A glycine, leaving a bare patch on a helix flanked by alanine and valine, lay at the heart of the site studied on Prp, a ribosomal-processing cysteine protease from Allobaculum. Its partner was a 92-residue minibinder. All structures and effects on binding were computed, and none has been checked by experiment.

The target sequence was: MIRITVDLNQRNDIVSLQITGHADSAPYGKDLVCAGVSAVAITGLNAIDELFPDACDLECSNNRIRAAVRKPNAELQTALLMLATQLRNLAEDSAEYVTMETRQL

The binder began as: SFFLVQDASPAERELNRRAHRIVFGGPFDAAALDALARRYTGERATYILSQYLIAGAFLAQQRGDEYVMEALREIARKHRDRFPEVVEILEQ

Modelled complex:
Amino acid sequence: MIRITVDLNQRNDIVSLQITGHADSAPYGKDLVCAGVSAVAITGLNAIDELFPDACDLECSNNRIRAAVRKPNAELQTALLMLATQLRNLAEDSAEYVTMETRQL
Amino acid sequence: SFFLVQDASPAERELNRRAHRIVFGGPFDAAALDALARRYTGERATYILSQYLIAGAFLAQQRGDEYVMEALREIARKHRDRFPEVVEILEQ
């Protein structure tokens, strides 16, 4: 099970985006759904980092991909929302394997 | 190991930009992606290209685009010594 978590502040701005895998010892599973969700997230976050250098802390470890906003701005929020929207659509299409939740902090 | 752009060389950044455009930015161009695989051959380049092969295949699967899916499989097979895990994922 892949879990996607989006954390919002009180203004509903995205402050973090996280992807974790169920019981994985690798960055992503070997099936196309798990590997694909991870690859879409990684390529999307790399594109965001290219557009907004140093605006996010980016982390990838064993079964965790995480972006945390350090330097907020409106254009970054739009880009993060586009990625979160893409990931939500993918999660809905693969609901047996992927869940997505949004948390108000 | 997963976010090469933050530690990437100018060549790795250029590869990432070109691969992103091919996979996400317009009509898929298999020959262009294969040319990138031939031009950029380091370990970090292989990681970057693997992500785009996998992301492209996943999106093609979601759209039912068997032509793009098979084109991505063929690129991965052609370069199997670099992409053995990608081949495994794409040929289920």
């Amino acid at each position: 099970m892949i879990r996607i978590t989006v954390d919002l502040n009180q203004r509903n701005d995205i402050v973090s985006l996280q992807i974790t895998g169920h019981a994985d010892s690798a960055p992503y599973g070997k099936d196309l759904v798990c590997a694909g969700v991870s690859a879409v997230a990684i390529t999307g976050l790399n594109a965001i980092d290219e557009l907004f250098p140093d605006a996010c802390d980016l982390e990838c470890s064993n079964n965790r991909i995480r972006a945390a906003v350090r330097k907020p701005n409106a254009e970054l929020q739009t880009a993060l929302l586009m990625l979160a929207t893409q990931l939500r659509n993918l999660a809905e299409d693969s609901a047996e394997y992927v869940t997505m939740e949004t948390r108000q902090l | 190991s997963f976010f090469l752009v933050q530690d990437a060389s100018p060549a790795e950044r250029e590869l990432n930009r070109r691969a992103h455009r091919i996979v996400f930015g317009g009509p898929f161009d298999a020959a262009a992606l294969d040319a990138l695989a031939r031009r950029y051959t380091g370990e970090r380049a292989t990681y970057i290209l693997s992500q785009y092969l996998i992301a492209g295949a996943f999106l093609a699967q979601q759209r039912g685009d068997e032509y793009v899916m098979e084109a991505l499989r063929e690129i991965a097979r052609k370069h199997r010594d670099r992409f053995p895990e990608v081949v495994e994922i794409l040929e289920q």

Binder helix 3 ran along the target surface from Leu32, past that glycine (Gly36), to Thr43. Helix 1 faced the target's Thr43, Ala47 and Glu50, the N-terminal loop reached its Asn46 and Cys60, and helix 5 approached its Lys30. Each mutant was compared with the parent sequence, meaning the best design up to that point.

N16D+I89S was predicted to be strongly deleterious. Ile89 in helix 5 had rested against target Lys30, Leu32 and Ala35, whereas Asn16 only grazed target Asn46. No reliable bound arrangement emerged, but losing the nonpolar bulk of Ile89 was a plausible cause.

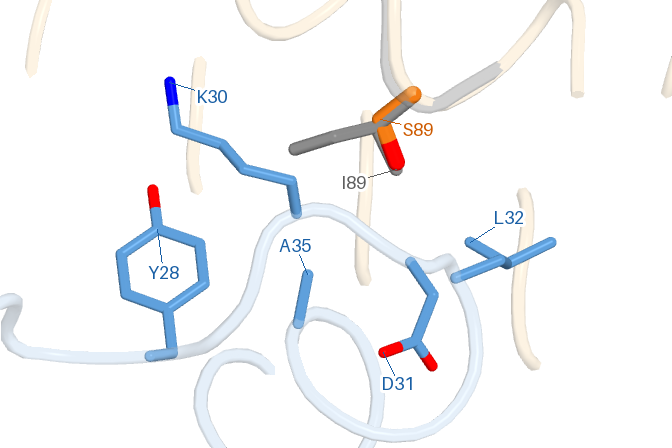
I89S overlaid on the earlier design's pose near target Lys30, Leu32 and Ala35, with the old side chain gray, the new one orange and target residues blue. Only one of the repeated predictions is pictured each time, with dashes for its possible hydrogen bonds; only those that persist from model to model count as bonds in the text.

L4F+Y52F was expected to enhance affinity and became the parent sequence. In the N-terminal loop, Leu4 had scarcely reached target Asn46, while Phe4 settled against target Ile42, Leu45, Leu58, Glu59 and Cys60. A ring seemed to suit this largely hydrophobic patch, although Phe52, which kept tyrosine's contact with target Thr43, may also have contributed.

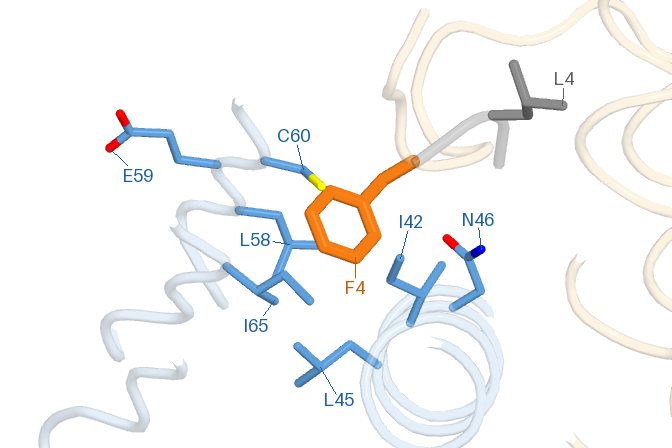
L4F beside target Ile42, Leu45, Leu58 and Cys60.

F3M+F4L+I89F fell far behind in silico, and its placement on the target was uncertain. Phe3 had made little contact, so removing the Phe4 ring or enlarging Ile89 beside target Leu32 and Ala35 seemed likelier explanations.

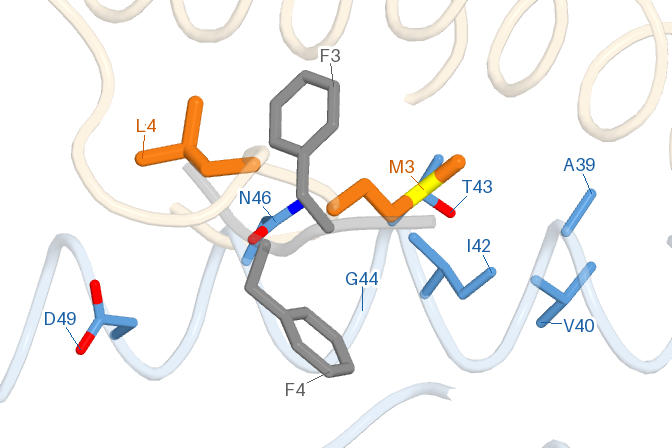
F3M+F4L overlaid on the earlier design's pose near target Ile42, Thr43 and Asn46.

F4L+F58W+Q92K was expected to reduce affinity sharply. Leu4 retained only target Leu58 and Cys60. In helix 3, Trp58 lost the contacts of Phe58 with target Val33 and Val37, perhaps because the indole was too broad. Lys92 exchanged a hydrogen bond to the target's Lys30 backbone for contact with its Tyr28.

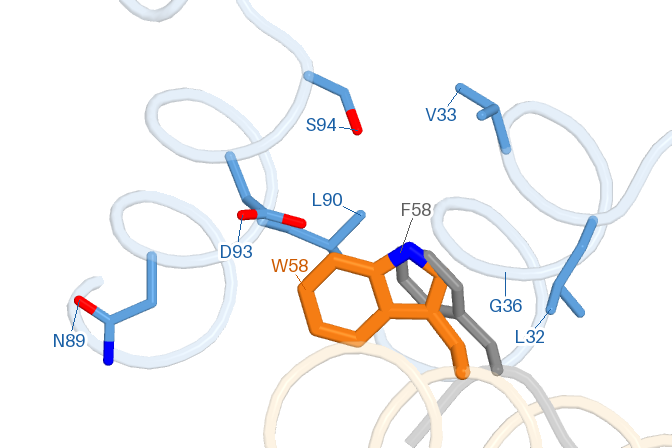
F58W beside target Leu32, Val33, Gly36 and Leu90.

F2L+Q61E underperformed in silico. Position 2 lost a marginal contact with target Cys60, and Glu61 lay against target Leu32 just as glutamine had. Placing a charge beside that hydrophobic side chain may have been costly.

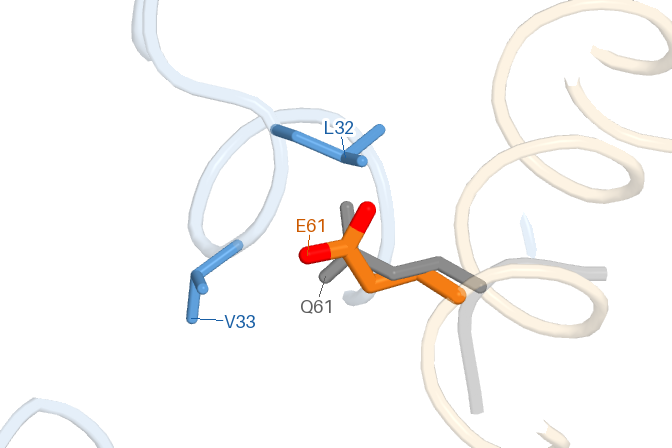
Q61E beside target Leu32 and Val33.

For R13K+A55Y, the predicted effect was severely deleterious. Lys13 in helix 1 kept its charge but lost arginine's salt bridges to target Asp49 and Glu50. Tyr55 added target Thr43 to the Ala39 and Val40 contacts of alanine, yet nearby Leu59 left target Val40, suggesting that the ring wedged the helices apart.

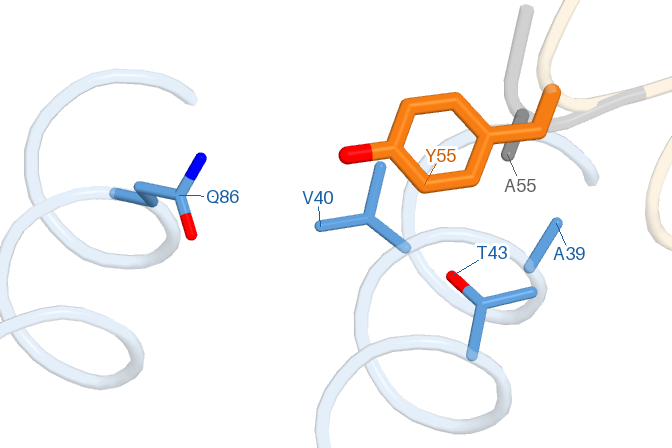
A55Y beside target Ala39, Val40 and Thr43.

V5L+F58M outperformed the parent sequence in silico and took its place. Leu5 preserved the packing and backbone hydrogen bond with target Asn46. Met58 covered target Leu32, Val33, Gly36 and Leu90 but gave up Val37. Flexible methionine may have fitted better over the glycine, though the contacts showed no evident gain.

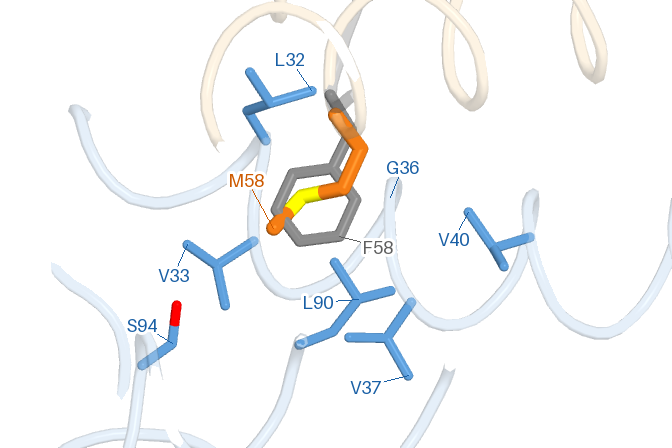
F58M beside target Leu32, Val33, Gly36 and Leu90.

F4L+F52Y+Q62R was predicted to be highly deleterious. Leu4 again covered less of the hydrophobic patch, and Tyr52 stayed on target Thr43. At position 62 of helix 3, arginine traded glutamine's packing on target Leu90 and hydrogen bond to Asp93 for contact with target Asn89 and a salt bridge to Asp93. The ion pair evidently did not offset the other changes.

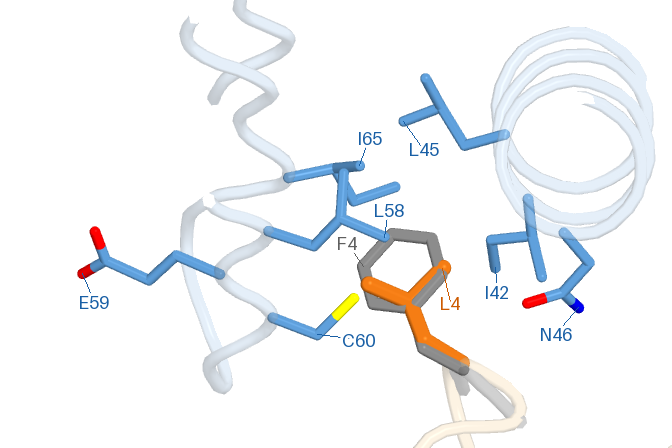
F4L beside target Ile42, Leu45, Leu58 and Cys60.

F3Y+F52I+I89L was predicted to be neutral and was not retained. Tyr3 kept target Cys60 but lost a backbone hydrogen bond to target Asn46, and Ile52 drew back from target Thr43. Leu89 held target Ala35 while exchanging Leu32 for Asp31, so a similarly sized aliphatic residue appeared tolerable there.

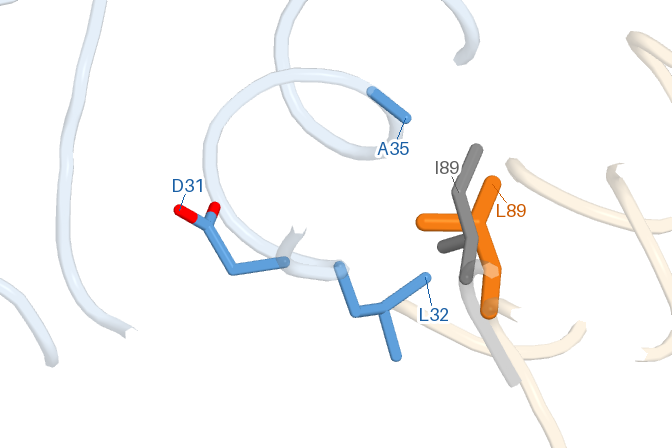
I89L beside target Asp31, Leu32 and Ala35.

F4H+L59M was expected to leave affinity about unchanged, and the parent sequence stood. His4 abandoned the entire patch occupied by phenylalanine, while Met59 in helix 3 turned a glancing contact with target Gln86 into firm packing. Either methionine compensated or Phe4 mattered less than its contacts implied.

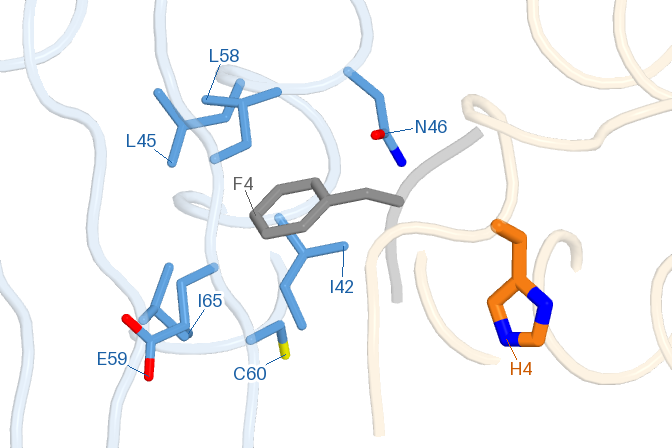
F4H near target Ile42, Leu45, Leu58 and Cys60.

H20Y+I54L+Q62G was predicted to be beneficial and became the parent sequence. Tyr20 in helix 1 kept histidine's contact with target Ala47. Leu54 in helix 3 retained target Ala35 but not Ala39, and Gly62 relinquished the interactions with target Leu90 and Asp93. Gln92 regained its hydrogen bond to the target's Lys30 backbone, but the contacts otherwise left the improvement unexplained.

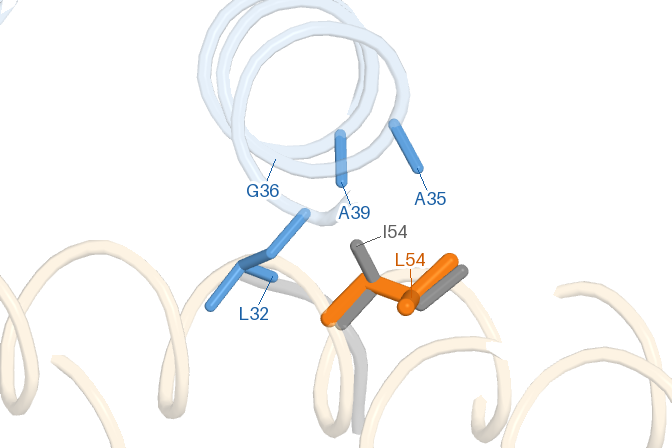
I54L beside target Leu32, Ala35, Gly36 and Ala39.

Y47Q+L54K+L90H was expected to reduce affinity. Binder positions 47 and 90 had been peripheral, whereas Leu54 had packed against target Ala35. Lys54 merely skimmed this nonpolar stretch, probably a poor setting for a charge, and binder Glu88, Ile89 and Gln92 lost their hold on target Lys30.

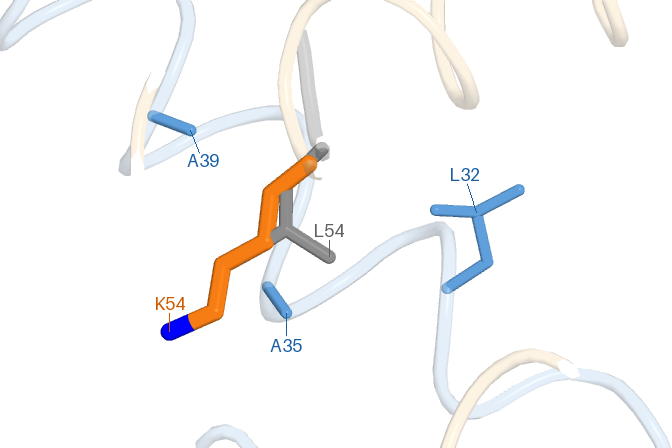
L54K beside target Leu32, Ala35 and Ala39.

M58Y+M69K+Q92N underperformed in silico. Tyr58 kept methionine's contacts, added target Val37 and hydrogen-bonded to target Ser94, while position 69 in helix 4 stayed marginal. The shorter Asn92 no longer reached the target's Lys30 backbone, a loss that may have outweighed those gains.

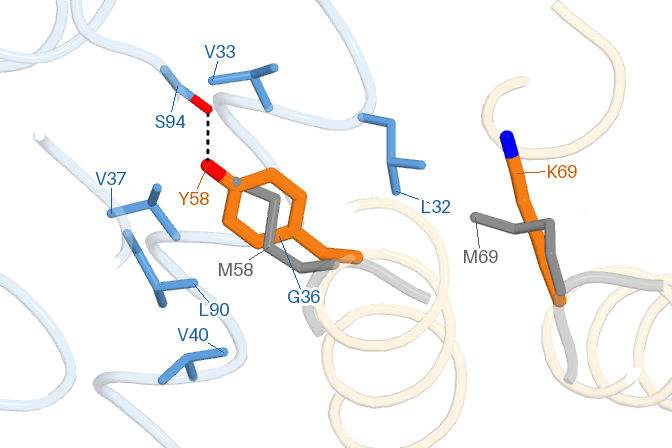
M58Y+M69K near target Leu32, Val33, Val37 and Ser94.

A large reduction in affinity was predicted for F4H+G62R+I89H. His4 again left its patch, and Arg62 again paired with target Asp93. His89 moved from target Lys30, Asp31 and Leu32 to Ala35, and the binder's polar links to Lys30 disappeared. Since F4H had been tolerated in another combination, suspicion fell more on positions 62 and 89.

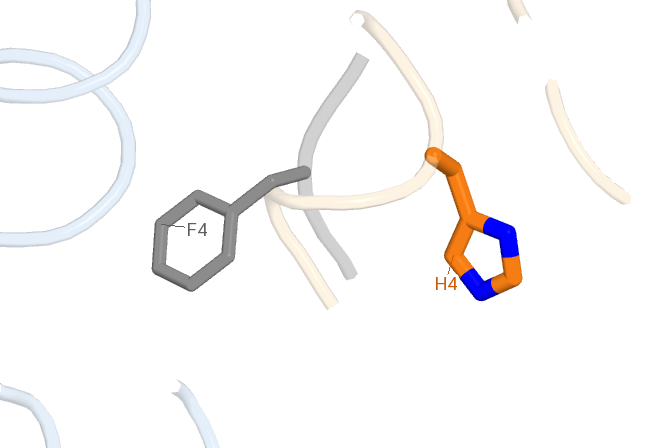
F4H with the old binder overlaid on the new pose, where no target residue lies close enough to be drawn.

R13Q+A55L+Q92E underperformed by a wide margin in silico, with no dependable model of the complex. It removed the charge that paired with target Glu50, enlarged the alanine facing target Ala39 and Val40, and altered the hydrogen-bond partner of the Lys30 backbone. Any of these could have been responsible.

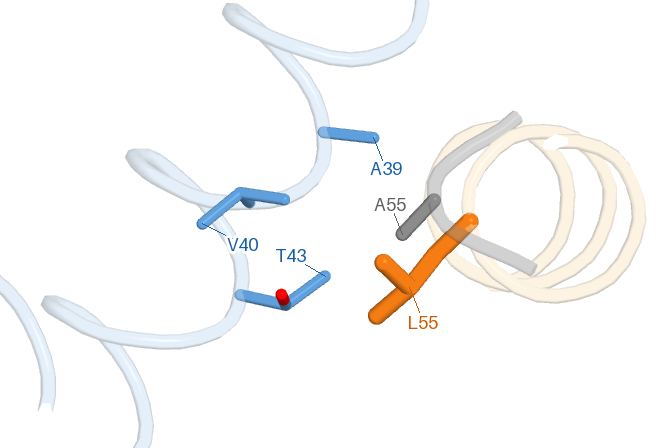
A55L beside target Ala39, Val40 and Thr43.

F24E+A55F+A57I was expected to reduce affinity greatly. Glu24 in helix 1 exchanged packing on target Thr43 for a hydrogen bond to target Gln86. Phe55 shifted from target Ala39 toward Thr43, and Ile57 lost alanine's contact with target Leu32. Other helix 3 contacts also vanished, consistent with bulky side chains displacing the helix.

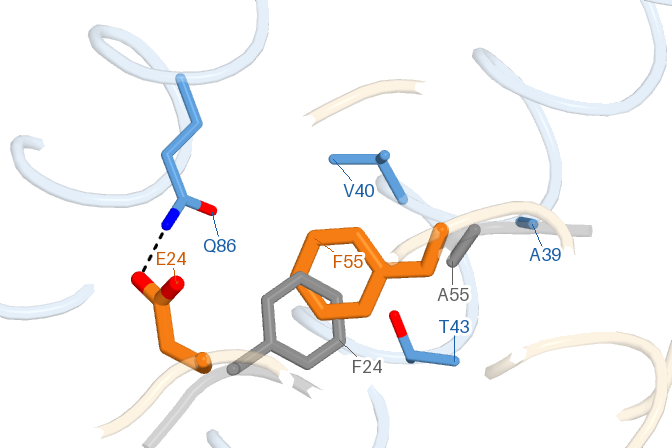
A55F+F24E near target Ala39, Val40, Thr43 and Gln86.

Q61E+Q92N was predicted to be deleterious. Glu61 remained against target Leu32, and Asn92 lost the hydrogen bond to the target's Lys30 backbone. Both replacements had appeared in earlier underperforming mutants, although neither was examined alone.

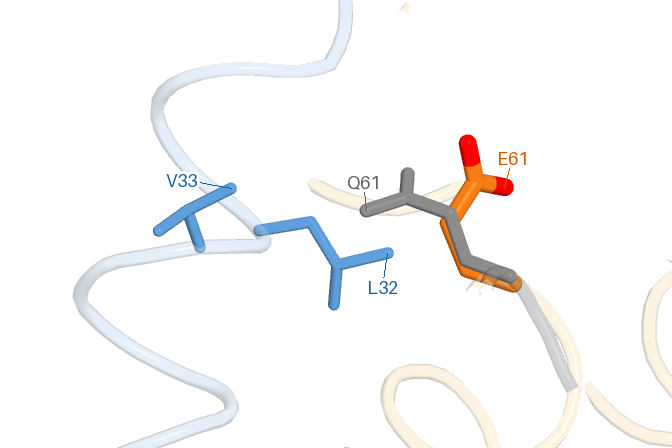
Q61E next to target Leu32 and Val33.

G25P+F52Y was expected to reduce affinity. Position 25 had no lasting target contact as either residue, and position 52 stayed on target Thr43, so the contacts offered no explanation. Proline may have strained helix 1, or the added hydroxyl may have been poorly accommodated.

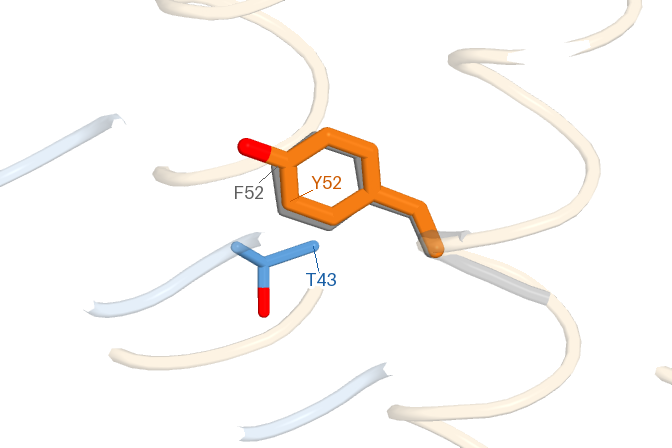
F52Y beside target Thr43.

F24T+A55I+L90K was predicted to be strongly deleterious and could not be placed on the target with confidence. Binder Leu90 had been peripheral, so the likelier causes were losing the Phe24 ring from target Thr43 and crowding target Ala39 and Val40 with a branched side chain.

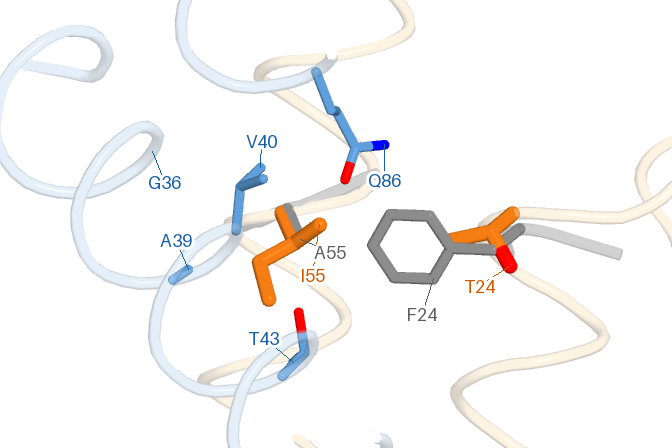
A55I+F24T overlaid on the earlier design's pose near target Ala39, Val40 and Thr43.

The best design overall carried L4F+V5L+H20Y+Y52F+I54L+F58M+Q62G. It far outperformed the starting binder in silico, and its interface was modeled with confidence.

Its sequence was: SFFFLQDASPAERELNRRAYRIVFGGPFDAAALDALARRYTGERATYILSQFLLAGAMLAQGRGDEYVMEALREIARKHRDRFPEVVEILEQ

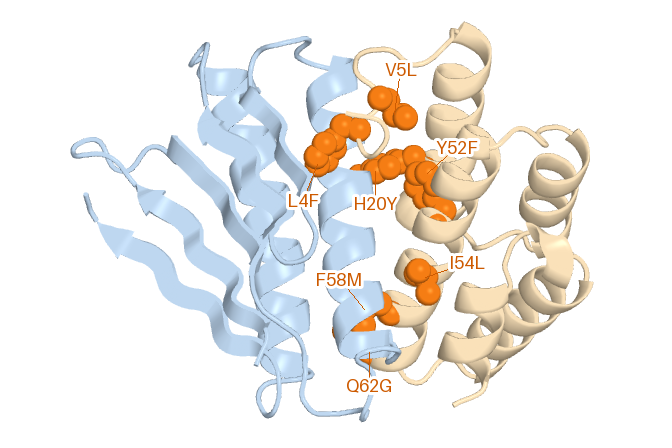
The final complex, with the target pale blue, the binder pale orange and side chains that differ from the start shown as orange spheres.

The predictions favored a close, mostly nonpolar fit along binder helix 3: Phe52 on target Thr43, Leu54 on target Ala35, a small Ala55 against target Ala39 and Val40, and flexible Met58 over target Gly36. At one end, they favored aliphatic Ile89 and uncharged Gln61 beside target Leu32, with Gln92 long enough to reach the target's Lys30 backbone. At the other, the preferred design paired Arg13 and Arg17 with target Glu50, laid Tyr20 and Phe24 on target Ala47 and Thr43, and held target Asn46 through the Leu5 backbone. Phe4 filled the patch around target Leu45 and Leu58, though one mutant lacking it was predicted to be neutral.

Because replacements always came in groups, the warnings were inferences from recurring patterns. Every mutant that enlarged Ala55 fared far worse in silico, as did those with arginine at position 62, a return to leucine at 4, or a polar or aromatic residue at 89. The predictions also disfavored mutants with a charge at 54 or 61, a larger ring at 58, or a replacement of Arg13 or Gln92. Added contacts, even a salt bridge, did not guarantee higher predicted affinity on this surface.